The binder covered a patch of an ImmA/IrrE family metallo-endopeptidase from Lactiplantibacillus where hydrophobic side chains on several strands adjoined a loop rich in charged residues and an aspartate on a helix. It was a 74-residue minibinder that met this surface mainly through four strands. All structures and binding outcomes described here were computed, not measured.

Target sequence: MNDKFEVFMERLLQYAFDSKIGYILTKKLEPYTPSVAVPEDNQIIINMNWHNHDEIPFSLAHEIGHFVNGDTGTLYYTSNTFMQKSEREANLRALELILPIYADINQGMVPNNYQTVMNQLQIPQCLDSDVRVQLFKMDFH

Starting binder sequence: QKPRVVSVLLVKIGNKYRALIQLPDGAVVVKPIDEFDLSQYEPDVAKKLKKNFDEFVKKNPPSNETVEVEASIN

Modelled complex:
């Protein structure tokens, strides 16, 4: 996955740029400080020092998802695994962004086991049925 | 009890100054630096935040460059 990391980031940042979403990629945050969207500033702040490097592309897609969904206000994150409705909707939008990129990079060579896709993209396991549905819609099974 | 902080990032975008502050419960707050009520933090933290905010504004006048600086609070 690390050899594809920069391609995912480039594609997602191009999407943000085309959508007129500002972004700051910073290595100056602590390893466990989450990335955030700040809609009032038209800005995403991405923690490039995140403790799990392979999660960063999905995290970027998630923050873009907040803008695409029209979420408002400064978003606050807790350290627990509880997922709120707006966070689930941002995750679903993130899947819509990142799974087509995955398929394009792999030229339709998507593994039969969708769990392989989730492991490579570090998608939270609570989304496994959503990944399966999205991949089915994309006709990659 | 007044919260401590885990992580602080100061950001300048044009003539706008923001702070990103992570609290011990994992919550992240991003606001204009002049909108933080520093009295809500422990006194030593509030003093360090005030110092870092003032220095950041002084060292980074408005420009078309984006600047980000880690603030040392602990």
């Amino acid at each position: 996955m690390n050899d594809k990391f920069e391609v995912f980031m480039e594609r997602l940042l191009q999407y943000a740029f085309d959508s007129k979403i500002g972004y700051i990629l910073t290595k100056k945050l602590e390893p466990y400080t989450p990335s955030v969207a700040v809609p009032e500033d038209n800005q995403i702040i991405i923690n490039m020092n995140w403790h799990n490097h392979d999660e960063i592309p999905f995290s970027l897609a998630h923050e873009i998802g907040h803008f695409v969904n029209g979420d408002t206000g400064t978003l606050y994150y807790t350290s627990n695994t509880f997922m709120q409705k707006s966070e689930r909707e941002a995750n679903l939008r993130a899947l819509e962004l990142i799974l087509p990129i995955y398929a394009d990079i792999n030229q339709g060579m998507v593994p039969n086991n969708y769990q392989t896709v989730m492991n490579q993209l570090q998608i939270p396991q609570c989304l496994d049925s959503d990944v399966r549905v999205q991949l089915f819609k994309m006709d990659f099974h | 009890q007044k919260p401590r902080v885990v992580s602080v990032l100061l950001v300048k975008i044009g003539n706008k100054y923001r702070a990103l502050i992570q609290l011990p419960d994992g919550a992240v707050v991003v606001k204009p630096i002049d909108e933080f009520d520093l009295s809500q933090y422990e006194p030593d933290v509030a003093k360090k935040l005030k110092k870092n905010f003032d220095e950041f504004v002084k060292k980074n006048p408005p420009s078309n460059e984006t600047v980000e600086v880690e603030a040392s609070i602990n």

At the outset, binder residues L9, I13, L20, V28 and V30 covered a largely nonpolar surface that included target I24, L29, P34, V36, V38 and I45. Around them, binder S7 and Q22 hydrogen-bonded to target T33, binder E68 engaged target T26 and K28, and binder R18 paired with target D41. Each variant was made from the best design so far and compared with it, and all mutations were in the binder.

The variant D25G/V30Q ranked far lower than the starting design. Binder V30, on the third strand, had rested against target V38 and made a backbone hydrogen bond to target T74, while binder loop residue D25 only grazed target S79. The variant could not be placed reliably. A polar amide may have suited the valine contact poorly, although the glycine could also have contributed.

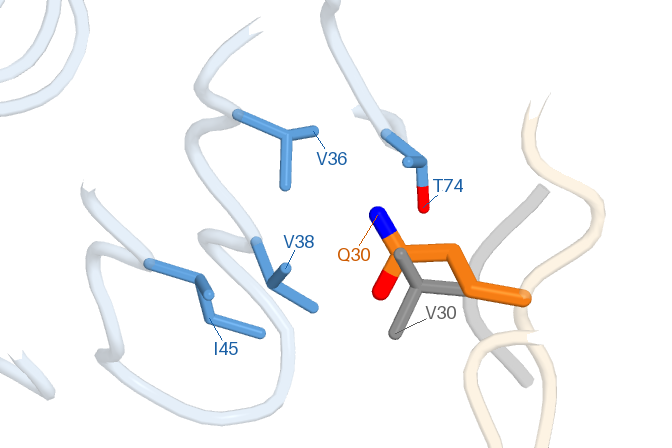
V30Q near target V36, V38, I45 and T74, with the old side chain in gray, the new one in orange and target residues in blue. Each close-up shows one of several predicted models, with close polar atoms joined by dashes; the description keeps to bonds found in a majority of the models.

With L9I/K31E, predicted binding was weaker. Binder L9, on the first strand, had contacted target T26 and L29, whereas binder K31 had no consistent partner. No dependable binding mode emerged, and the altered branching at position 9 could not be separated from the charge reversal.

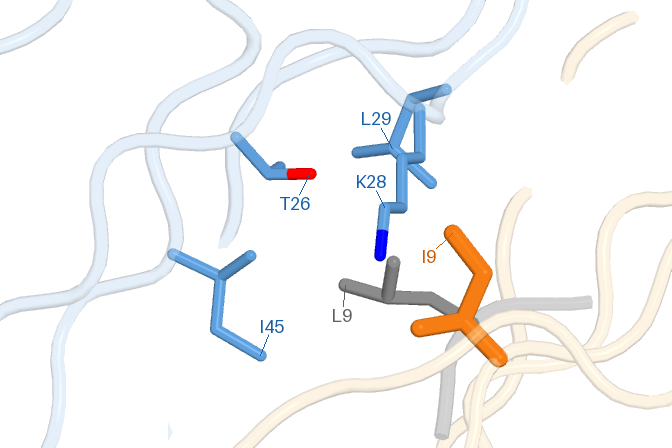
L9I beside target T26, K28, L29 and I45.

V69Y/E70D, on the fourth strand, left the ranking essentially unchanged. The tyrosine found no lasting contact, and the aspartate, like the glutamate before it, kept a negative charge near target E30.

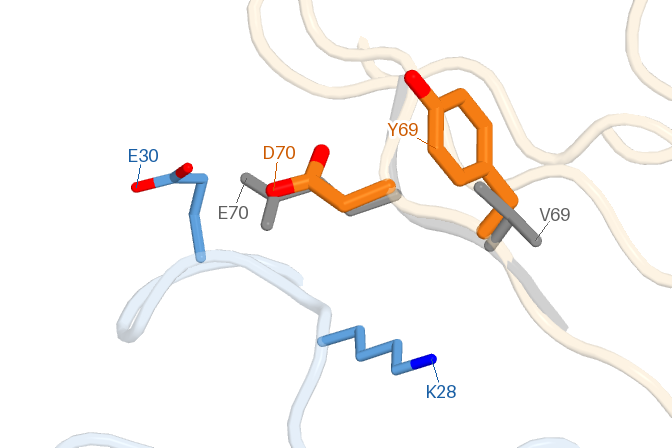
V69Y and E70D with target K28 and E30.

Predicted affinity fell sharply with L20F. On the second strand, the leucine had fitted against target L29 and I45, and its replacement left the complex poorly defined. Since phenylalanine is also hydrophobic, size or shape was the likely difficulty.

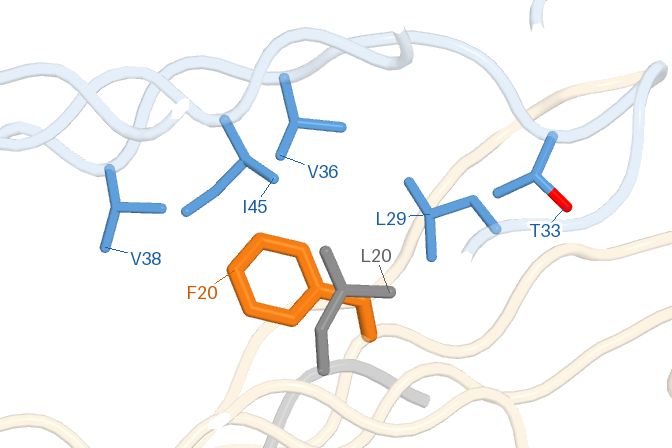
L20F among target L29, T33, V36, V38 and I45.

The calculation disfavored S7G/L9D. Glycine removed the hydroxyl of a serine that had bonded to target T33, and aspartate put a charge where leucine had covered target L29. Either could account for the uncertain placement of this variant.

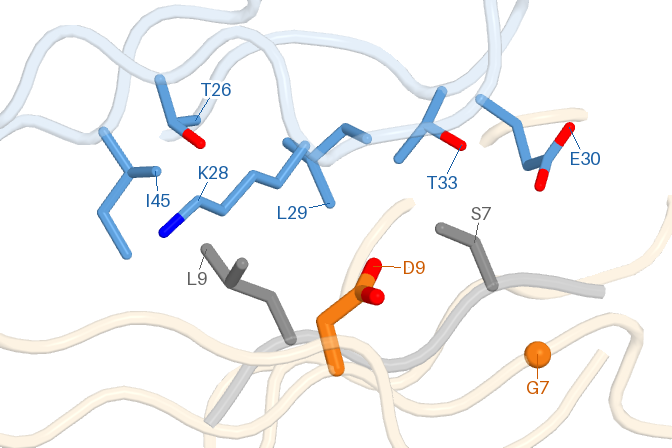
S7G and L9D, superimposed on the earlier design's pose, with target T26, K28, L29, E30, T33 and I45.

R18N was predicted to be highly damaging. The arginine, on the second strand, had formed a salt bridge with target D41, which a short, neutral asparagine cannot reproduce. The lack of a credible complex suggested that this pair helped anchor the binder.

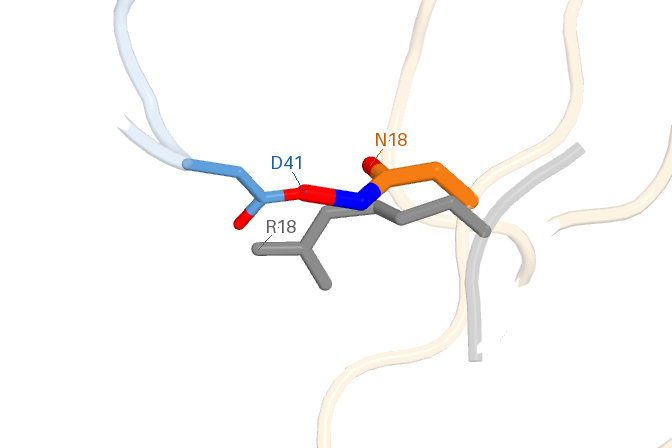
R18N opposite target D41.

For I13R, predicted binding was much weaker. The first-strand isoleucine had lain against target I24 and Q43, and with arginine the binder had no well-defined position. A long, charged side chain was probably a poor substitute for that compact nonpolar contact.

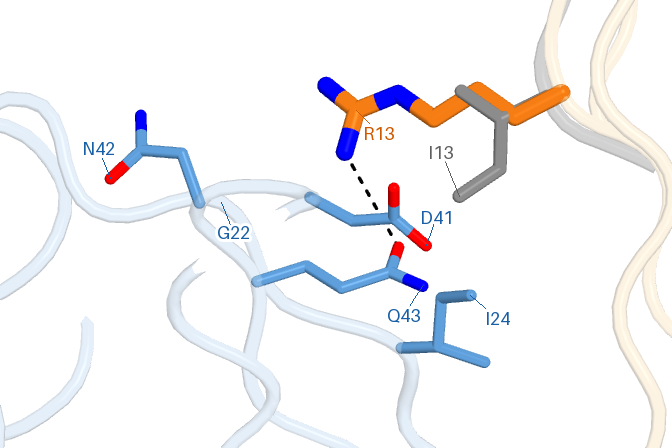
I13R near target I24, D41 and Q43.

A27M/E68D was predicted to be tolerated, without a gain. Binder position 27 still only brushed target Y77. Binder D68 kept the hydrogen bonds to target T26 and K28 and formed a salt bridge with the lysine, but lost the packing of the longer glutamate. Elsewhere, binder Q22 gained a bond to the target Y32 backbone while binder S7 lost its bond to target T33. These changes apparently balanced, and the starting design was retained.

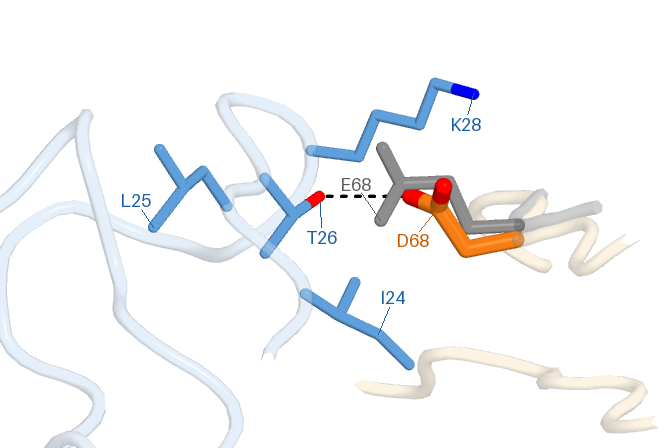
E68D alongside target I24, L25, T26 and K28.

S7D/E70R ranked higher and became the best design so far. Binder R70 replaced a like-charge approach to target E30 with a salt bridge and leaned on target K28. Binder D7, despite its own proximity to the charge of target E30, hydrogen-bonded to that residue's backbone and to target T33. Binder Q22 also gained a bond to the target Y32 backbone. Better complementarity with this loop was a plausible cause, but neither mutation was tested alone.

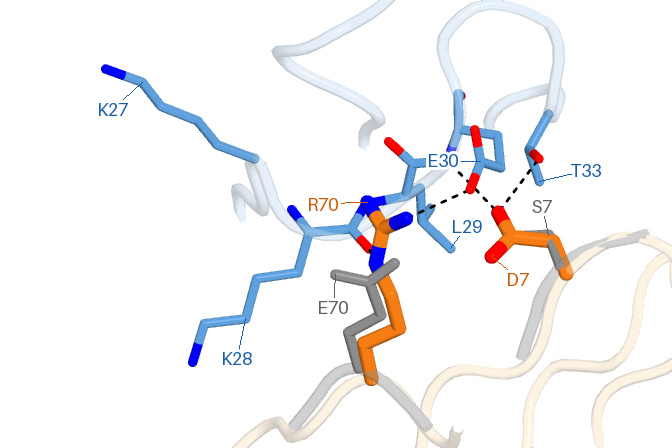
S7D and E70R with target K27, K28, L29, E30 and T33.

On this new background, L9E/V28M lowered predicted affinity substantially. Binder L9 had contacted target T26 and L29, and binder V28 had met target P34. No trustworthy arrangement was obtained. Burying a carboxylate may have been costly, as may accommodating the longer methionine.

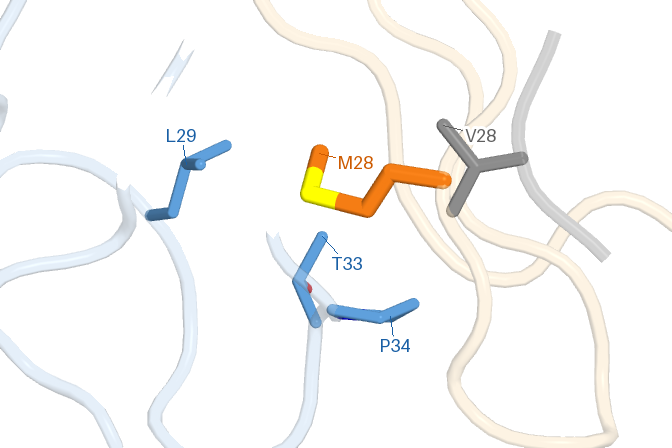
V28M, overlaid on the earlier design's pose, with target L29, T33 and P34.

L20V/E68H was strongly disfavored by the calculation. Valine may have been too short to reach target L29 and I45, and histidine may have disturbed the bonds to target T26 and K28. The modelled complex was too uncertain to distinguish these explanations.

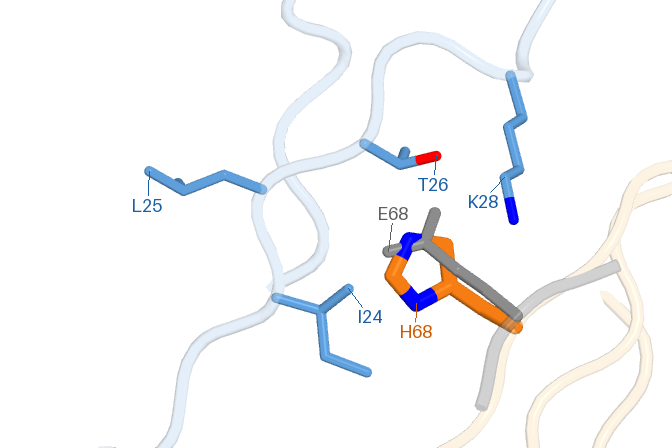
E68H near target I24, L25, T26 and K28.

Q22T ranked far below the best design so far. From the second strand, the glutamine had hydrogen-bonded to target T33 and the Y32 backbone. Threonine, though polar, probably lacked the necessary reach, and no convincing binding geometry remained.

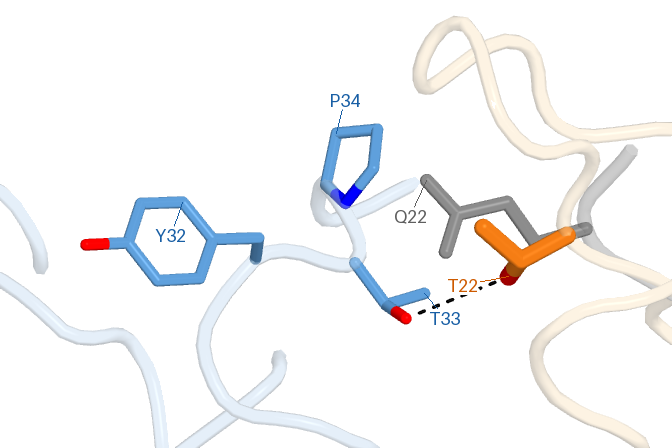
Q22T facing target Y32, T33 and P34.

Predicted binding weakened with V30T. Threonine is close to valine in shape, yet it only skimmed target V38, against which the valine had packed. New contacts from binder R18 and L20 to target V38 and V36, respectively, did not compensate, suggesting a preference for a nonpolar side chain at position 30.

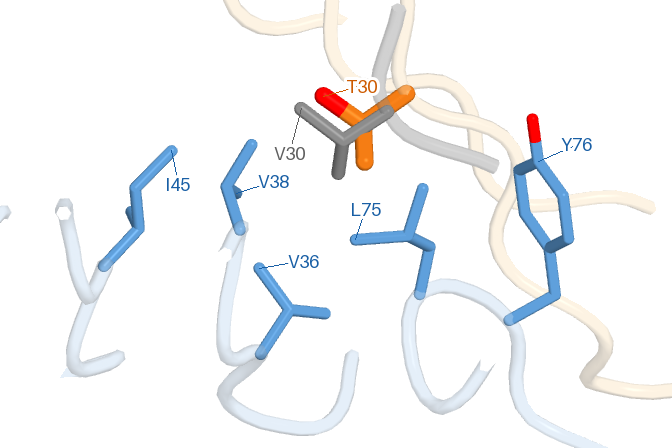
V30T amid target V36, V38, I45, L75 and Y76.

Predicted affinity rose with Q22H, which was carried forward. Histidine gave up the bond to the target Y32 backbone but kept that to target T33 and added packing against target P34, while binder D7 also settled against the threonine. A ring able both to hydrogen-bond and to cover a proline appeared to suit this loop.

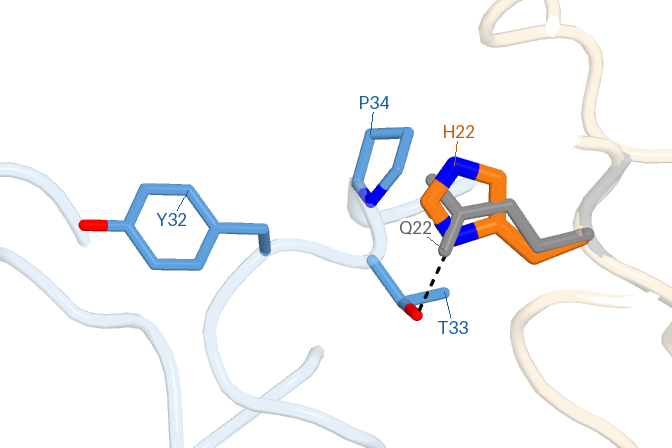
Q22H facing target Y32, T33 and P34.

P3L/G26N was predicted to be advantageous, and both mutations were kept. Binder position 3, in a loop, had no persistent target contact before or after, and binder N26 only lightly touched target Y32 and P34. The contacts did not explain the gain.

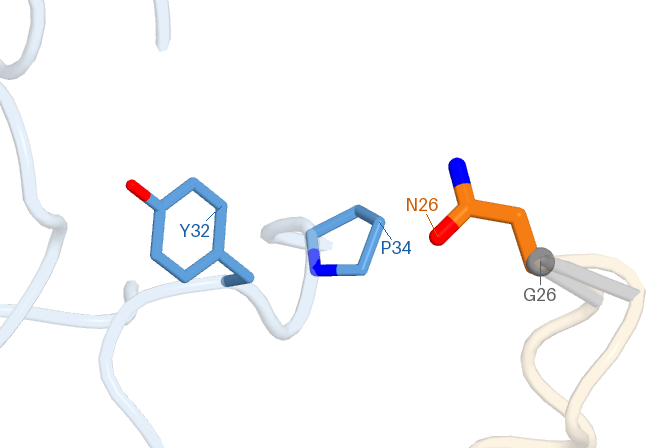
G26N beside target Y32 and P34.

L20H/N26Y ranked much lower. Binder H20 retained contact with target I45 but lost target L29, and binder Y26 met target P34. The binder shifted, separating its D7 from target L29 and its I13 from target I24, and breaking the bond from its H22 to target T33. A polar ring at position 20 was a reasonable suspect, given the other substitutions there, but the tyrosine could also have driven the shift.

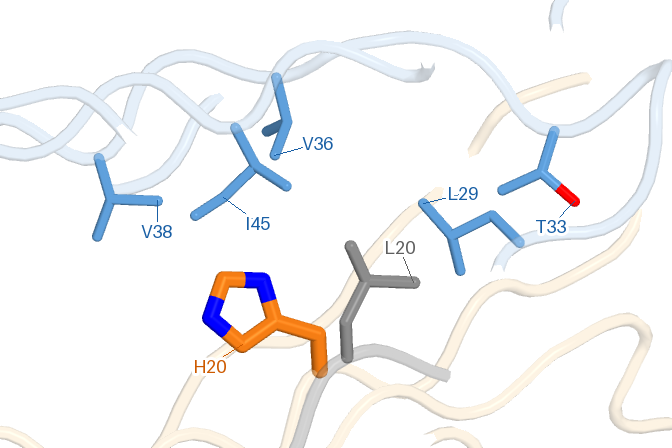
L20H among target L29, T33, V36, V38 and I45.

With D7Q/R18K, predicted affinity dropped steeply. Binder K18 nevertheless preserved the salt bridge to target D41, and binder Q7 bonded to target T33 and the backbone of target K28 and E30. These contacts offered no clear reason for so large a loss.

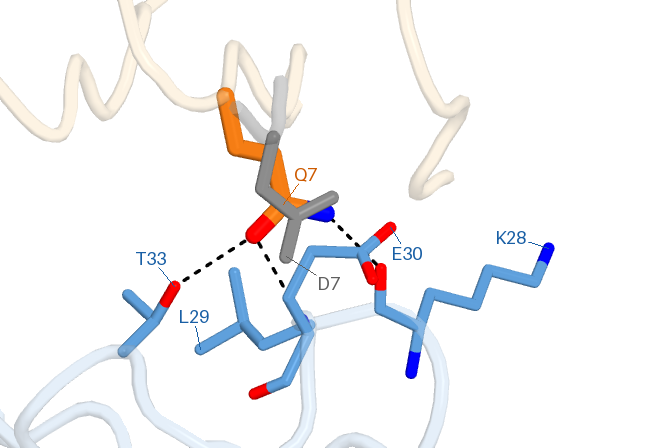
D7Q with target K28, L29, E30 and T33.

D34T was disfavored by the calculation. Neither residue at this binder loop position made sustained contact with the target, so the interface supplied no explanation.

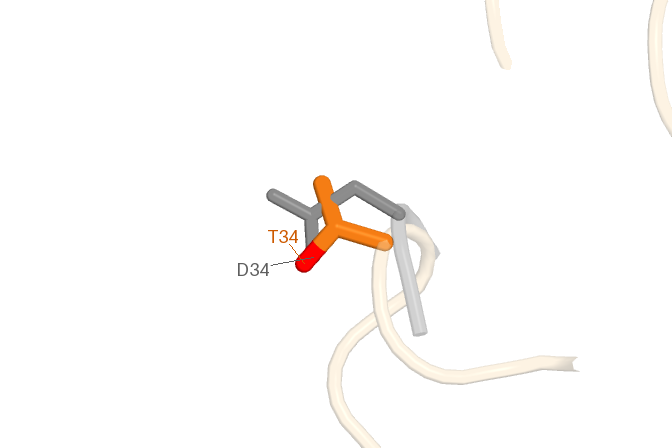
D34T, with no target residue close enough to be drawn.

V11I made little difference to predicted binding and was not adopted. On the first strand, valine had scarcely reached target I24, whereas isoleucine packed against target I45, as binder V30 now did too. Additional nonpolar contact was thus not sufficient to raise the ranking.

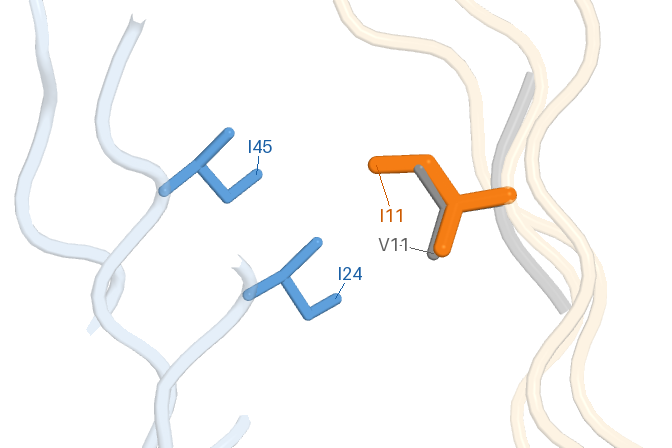
V11I near target I24 and I45.

The best design overall carried P3L/S7D/Q22H/G26N/E70R. It ranked far higher than the starting design, and its interface was predicted with confidence.

Final binder sequence: QKLRVVDVLLVKIGNKYRALIHLPDNAVVVKPIDEFDLSQYEPDVAKKLKKNFDEFVKKNPPSNETVEVRASIN

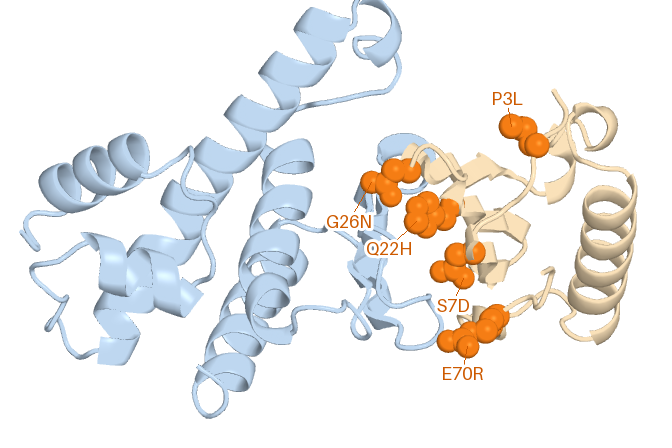
The whole final complex, with the target in pale blue, the binder in pale orange and side chains that differ from the start as orange spheres.

Taken together, the predictions favored a binder with closely fitted aliphatic side chains: L9 and L20 against target L29, L20 also against target I45, I13 against target I24, V28 against target P34 and V36, and V30 against target V38. Single mutations argued against an aromatic ring at binder position 20, a long cation at 13 and a hydroxyl at 30. The evidence for keeping binder L9 and V28 came only from paired mutations.

Around this core, the calculation favored arginine at binder position 18, facing target D41, and histidine at 22, against target T33 and P34, while short polar replacements at either position were strongly disfavored. Glutamate or aspartate at 68 maintained the bonds to target T26 and K28. Aspartate at 7 and arginine at 70 were favored as a pair, and in the final model both bonded to the backbone of the target loop, although the salt bridge to target E30 was no longer present. Overall, the predictions favored preserving the nonpolar core and the arginine anchor while refining the polar contacts along that loop.